# Minibinder design review: DUF2179 domain-containing protein

The target is a DUF2179 domain-containing protein from the Terrabacteria group.

Target sequence: MNTLVLCLKIFFARVFDVTLGTTRMILTVKEKRVYAMIVGFIEVTVWFLVAKEAITNAGNSLYVVFSYAGGYAVGTFVGSFLSSKIIDGKLKVQVITQNNDLDVLDKIKDAGFGVSAIPTHDNKLMLIIEVDKKHYPKLKKLIDKIDDKAFISVNETKYVEKGYFQKK

Starting binder: KKESKILLIFLAFAEIYNDFYTDAAILYRTFSKRGGKGNKKEFEKALDRVEKKYDKREKFLQKLAAEILAE

Predicted starting complex, target first:
Amino acid sequence: MNTLVLCLKIFFARVFDVTLGTTRMILTVKEKRVYAMIVGFIEVTVWFLVAKEAITNAGNSLYVVFSYAGGYAVGTFVGSFLSSKIIDGKLKVQVITQNNDLDVLDKIKDAGFGVSAIPTHDNKLMLIIEVDKKHYPKLKKLIDKIDDKAFISVNETKYVEKGYFQKK
Amino acid sequence: KKESKILLIFLAFAEIYNDFYTDAAILYRTFSKRGGKGNKKEFEKALDRVEKKYDKREKFLQKLAAEILAE
Repeated sequence: MNTLVLCLKIFFARVFDVTLGTTRMILTVKEKRVYAMIVGFIEVTVWFLVAKEAITNAGNSLYVVFSYAGGYAVGTFVGSFLSSKIIDGKLKVQVITQNNDLDVLDKIKDAGFGVSAIPTHDNKLMLIIEVDKKHYPKLKKLIDKIDDKAFISVNETKYVEKGYFQKK
Repeated sequence: KKESKILLIFLAFAEIYNDFYTDAAILYRTFSKRGGKGNKKEFEKALDRVEKKYDKREKFLQKLAAEILAE
């Protein structure tokens, strides 16, 4: 078998199998159990065939190793991109800032974010912002412009996360 | 060469552990949002399926590693 053909086969199979892994987790999260089962079966089957072929043929060329790892990297990128488009969560972003200007609220609202402000007893302002997960990078850049030393807490699952995993 | 096979097996093991923790984090995040009664049992069932998936992959790689080292 031509080394180029083998590497392309491994690369694209890895992209496919890794992307299916993310798809399975998306379907699991959305409680589409039958579809998750079908996708999981296909993913595992493809992985076993690709892993066996890649490891068996890795001695022929180091490019086989790079194709395997490259496929994982691209598949991870594609899967992450798909999950951000399909699994949109909401984040509660809590910001504690010493910038007490009323302009802070207006700047955040003008950028399209819902914000509530609570003054603290030490002359700081606590901002509570609910944002779609995909829009958080834009919000973070805005907060950094307003106060680059602000305390930022981002949490969908903060309190349940620690209690739930610690009990296992 | 044998060295390339060993390298790929090592990378595949690292991938398995990274993917396991990634999947576990997704499950934790998902079941934390839901709240409610009985949620712990559903989380444990889902985590068990994830553990079994990656255990099978790990055992497959261990077998291949043993075959390559025996050459």

None of these binders has been made or assayed; all structures and binding effects are predictions.

## The helical faces along target I55, W47, Y72 and R24

The first mutant carries I68L, near the end of binder helix 2, where isoleucine only grazes target I55. With the starting design as the reference, I68L lowers predicted affinity. The mutant has no reliable modelled pose, and so faint a contact does not explain the loss. I68 stays.

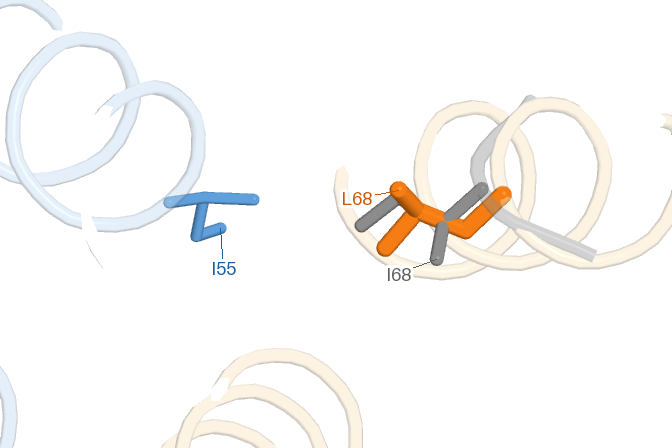
I68L beside target I55, with the old side chain in gray, the new one in orange and the target in blue. Only one of the repeated predictions is pictured each time, with dashes for its possible hydrogen bonds; only those that persist from model to model count as bonds in the text.

R57M and L61F change helix 2, where R57 forms a salt bridge with target E43 and both residues rest against target W47. Carrying the pair, the binder is expected to attach less firmly, and both are dropped. Its placement becomes uncertain. Methionine cannot keep the salt bridge and phenylalanine may crowd the tryptophan, so either could be responsible.

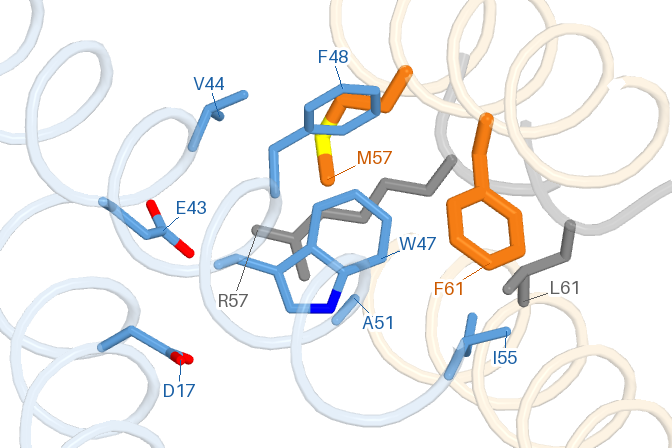
R57M and L61F with target E43, V44, W47 and F48.

E15R, D23N and Y28F lie in helix 1. Binder E15 pairs with target R14, hydrogen-bonds to target Y68 and touches target Y72; D23 pairs with target R24 and touches target M25; Y28 has no steady partner. Binding-wise, the mutant is predicted to be severely impaired and is discarded. No dependable pose emerges. Removing acids that face arginines is a plausible cause, especially as E15R turns attraction into likely repulsion.

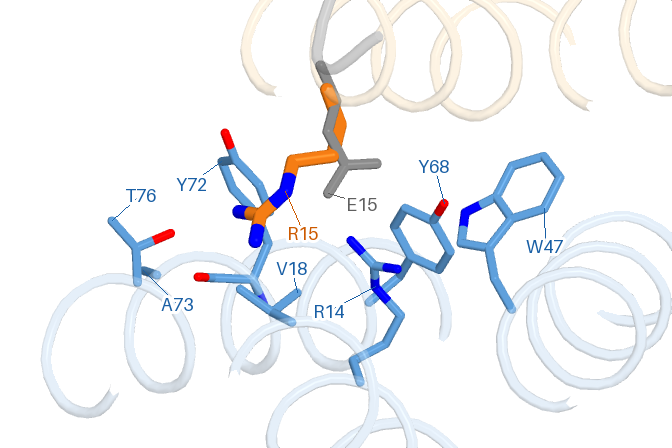
E15R, overlaid on the earlier design's pose, near target R14, Y68 and Y72.

K5Y replaces a helix 1 lysine lying against target T56, A58 and G59, while E51T changes a helix 2 residue with no lasting contact. For binding, the combination is computed to be detrimental, so the reference stands. The mutant cannot be placed with confidence. A rigid ring may suit this target loop less than a flexible chain, though threonine could also weaken helix 2.

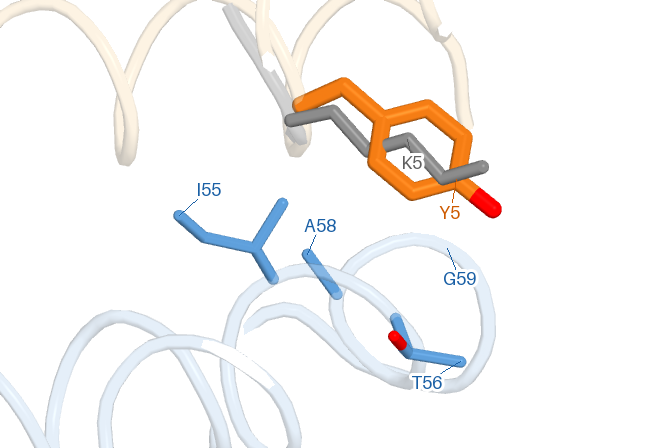
K5Y with target I55, T56, A58 and G59.

D23Y alters the aspartate facing target R24 and M25, and comes with E51N at the noncontacting helix 2 position. Set against the reference, these mutations underperform by a wide predicted margin and are not kept. The binding geometry is unresolved. Lost charge, added bulk and asparagine's low helix propensity could all contribute.

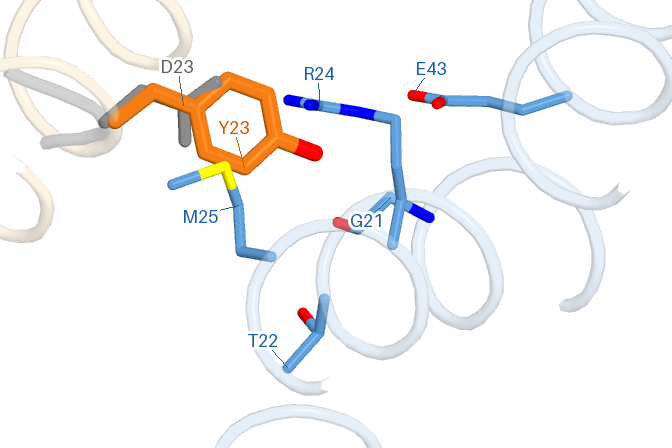
D23Y, overlaid on the earlier design's pose, near target R24 and M25.

D19L changes a helix 1 aspartate that lies against target Y72 and hydrogen-bonds to it. Introducing it decreases predicted affinity, and D19 stays. No clear pose results, but leucine's side chain cannot hydrogen-bond, which suggests that this site needs a polar partner for the tyrosine hydroxyl.

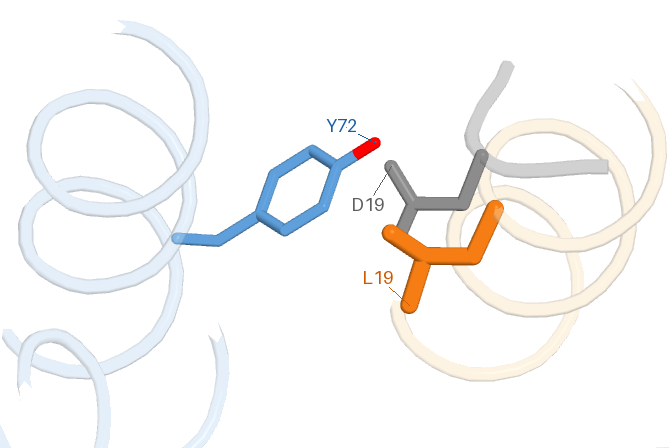
D19L beside target Y72.

## Helix 2 and the binder's N-terminal end

A46E places an acid on helix 2 where alanine makes no steady contact. Relative to the reference, it raises predicted affinity, and this mutant becomes the reference. E46 forms a salt bridge with target R24 and touches target T28. That arginine loses its bridge to binder D23 but also no longer sits close to binder K53, so a better local charge balance may explain the gain.

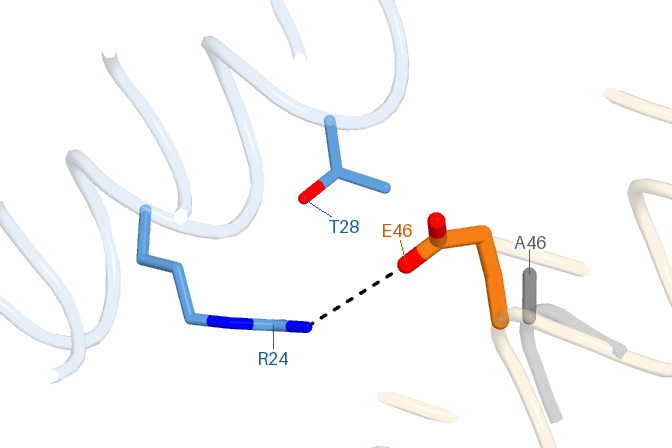
A46E with target R24 and T28.

K2S, K40A and K53F remove lysines from the N-terminal loop and helix 2. Only K53 has a steady partner, forming a salt bridge with target E43. With all three, the binder is predicted to attach much more firmly, and they are carried forward.

F53 settles against target R24, G40, E43 and V44, while S2 and A40 remain free of the target. Binder I16 now meets target W47, D23 regains target R24, and E46 pairs with target R33 and leaves target T28. The backbone hydrogen bond from binder K1 to target G59 disappears. The ring probably fills space over the target glycine, although its effect is not separated from the other mutations.

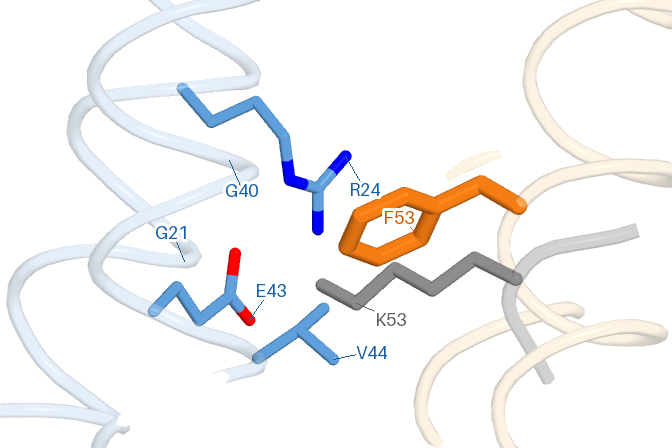
K53F with target R24, G40, E43 and V44.

K5Q and F60L come next. In this reference, K5 touches target I55 and T56, and F60 on helix 2 touches target V44 and F48. In binding terms, the mutant is modelled as improved and becomes the reference. Q5 lies against target I55 and hydrogen-bonds to its backbone, L60 retains target F48, and binder S2 gains a hydrogen bond to the backbone of target G59. These bonds may secure the start of helix 1, but F60L could share the credit.

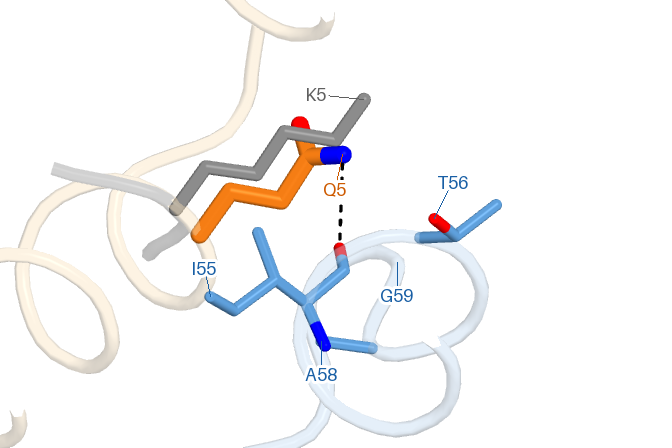
K5Q with target I55, T56, A58 and G59.

## The helix ends and the patch at target G40

K33V, G35K and I68K alter the end of helix 1, the connecting loop and the end of helix 2. K33 brushes target E156, G35 has no partner, and I68 touches target I55. The predicted effect on binding is roughly neutral, and the reference is retained. V33 meets target Y159, K35 stays free, and K68 keeps target I55 while hydrogen-bonding to target T56. Binder L64 also reaches target I55, yet the added contacts bring no evident benefit.

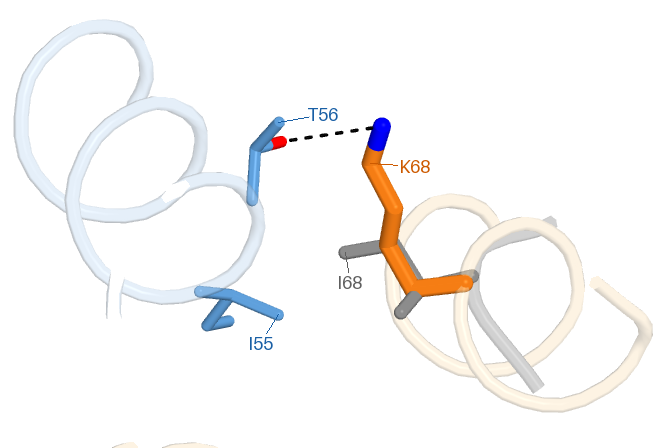
I68K with target I55 and T56.

S4I, R34I and L64E span both helices. S4 hydrogen-bonds to the backbone of target N60 and S61. R34 bonds to the backbone of target V29, pairs with target E31 and touches target Y159, while L64 rests on target F48 and K52. This set underperforms the reference in predicted binding and is dropped. I4 lies against target N60, L62 and V65, I34 disengages, and E64 adds a salt bridge with target K52. Losing polar anchors at both ends of helix 1 probably outweighs the gains.

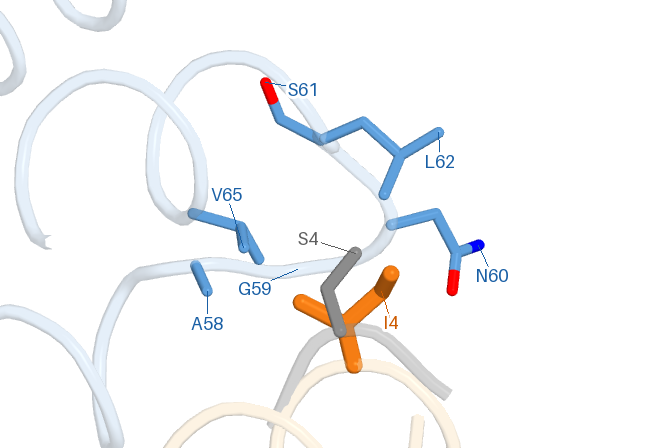
S4I with target N60, S61, L62 and V65.

K33S, E44D and F53H change the lysine near target E156, a helix 2 glutamate without a partner, and the ring over target R24, G40, E43 and V44. Introducing them leaves predicted affinity about the same, and none is adopted. S33 and D44 make no steady contact, and H53 keeps target R24 and G40. Another flat ring may therefore be enough here.

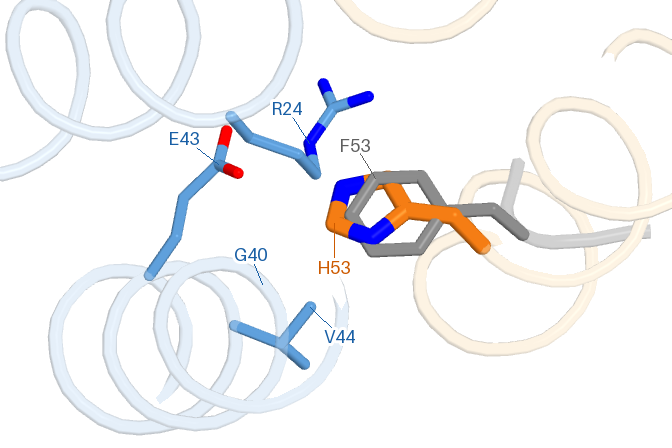
F53H with target R24, G40, E43 and V44.

## Around target E156, Y72 and R33

K33E alone reverses the charge of the binder residue that skims target E156. Compared with the reference, it keeps predicted affinity near baseline and is not retained. E33 has no stable contact, consistent with a position that contributes little.

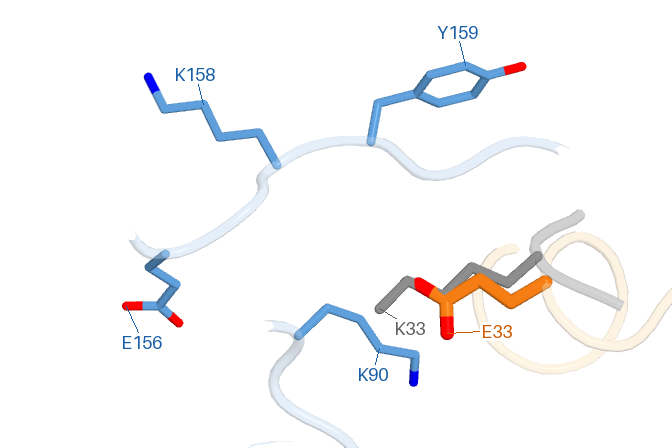
K33E with target K90, E156, K158 and Y159.

N18R is combined with K33E, so the helix 1 asparagine that hydrogen-bonds to target Y72 changes along with the lysine near target E156. Carrying both, the binder is expected to attach about as firmly, and the reference stands. R18 only grazes the tyrosine, and E33 again has no partner. Since K33E alone looks neutral, the N18 hydrogen bond appears dispensable.

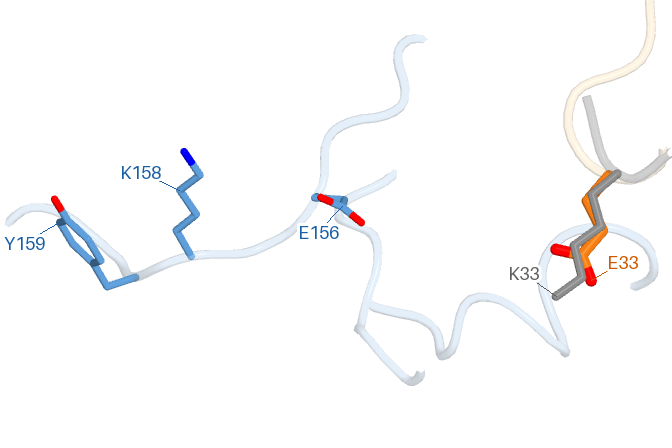
K33E with target E156, K158 and Y159.

E42K reverses a helix 2 charge that pairs with target R33. Binding-wise, the mutant is predicted to be essentially unchanged, so E42 stays. K42 pairs with target E31 instead, and binder R34 loses its hydrogen bond to target V29. Having both charges nearby probably lets the target accept either residue.

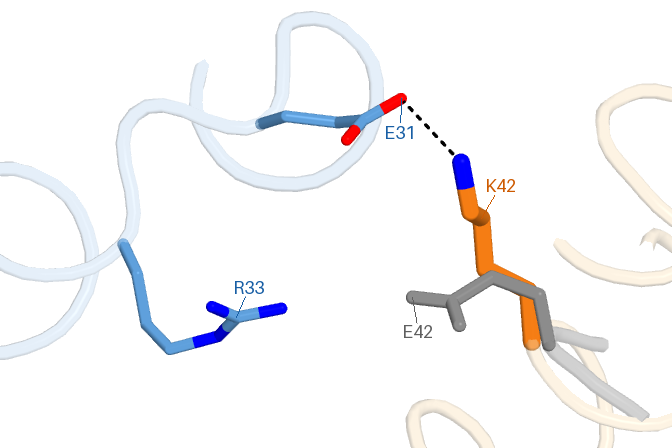
E42K with target E31 and R33.

## Late helix 2 and the patch around target I55

K63G removes a helix 2 side chain with no regular target contact. For binding, it is computed to be about neutral and is not carried forward. G63 makes no contact either. Glycine often destabilizes helices, but no such cost is apparent in this prediction.

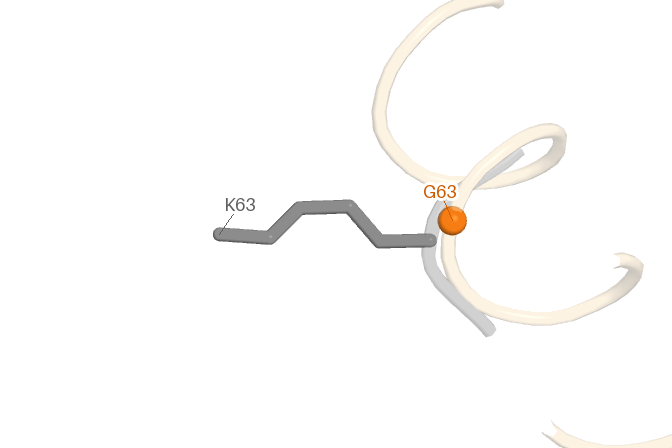
K63G, with no target residue close enough to be drawn.

L8V shortens a helix 1 side chain nestled among target A54, I55, V65 and Y68. Against the reference, it is an approximate match in predicted binding, and L8 stays. V8 loses target A54 but keeps the others, while binder S4, A12 and L64 pick up target A58, Y68 and A51, respectively. This repacking may compensate for the smaller side chain.

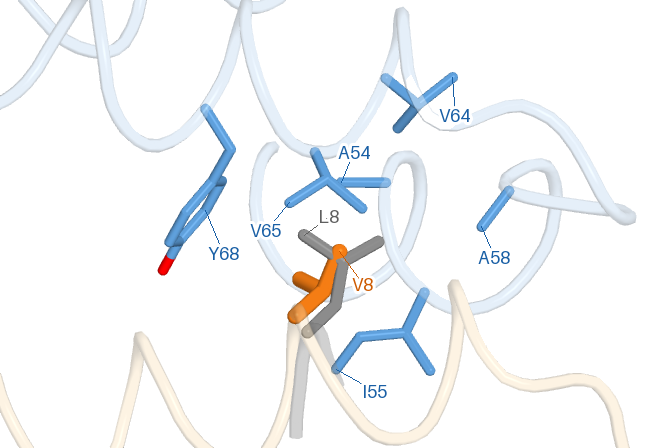
L8V with target A54, I55, V65 and Y68.

## The whole interface

The best design carries K2S, K5Q, K40A, A46E, K53F and F60L. It is predicted to bind far better than the starting design, and its interface is modelled with confidence.

Final binder: KSESQILLIFLAFAEIYNDFYTDAAILYRTFSKRGGKGNAKEFEKELDRVEKFYDKREKLLQKLAAEILAE

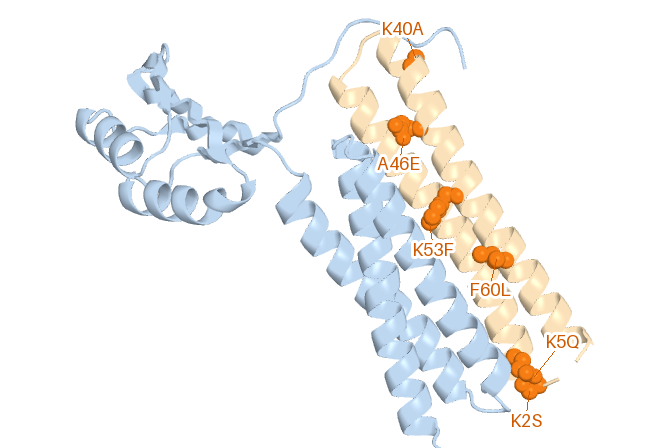
The final complex, with the target in pale blue, the binder in pale orange and side chains that differ from the start as orange spheres.

The predictions favor nonpolar packing interspersed with matched polar contacts. On helix 1, binder L7, L8 and I9 cover the patch around target I55 and V65, with valine tolerated at position 8. Binder I16 and L61 meet target W47, I26 and L27 cover target M25, and L60 and L64 rest on target F48. A flat ring at binder position 53 appears to suit the surface around target G40, although it is only examined alongside other mutations.

The target's arginines favor acids: binder E15 for target R14, D23 for target R24, and E46 for target R24 or R33. A46E is the only predicted gain traced to a single mutation. The models also favor a hydrogen-bonding D19 for target Y72, basic R34 and R57 for target E31 and E43, and polar side chains at binder positions 2, 4 and 5 that reach the target backbone.

Binder positions 18, 33, 42 and 63 look permissive. The predictions argue against leucine at 19 or 68 and, less directly because the mutations come in groups, against removing the charges at 15, 23, 34 and 57, or placing isoleucine at 4, tyrosine at 5 or phenylalanine at 61. Extra contacts at the rim do not by themselves improve predicted binding.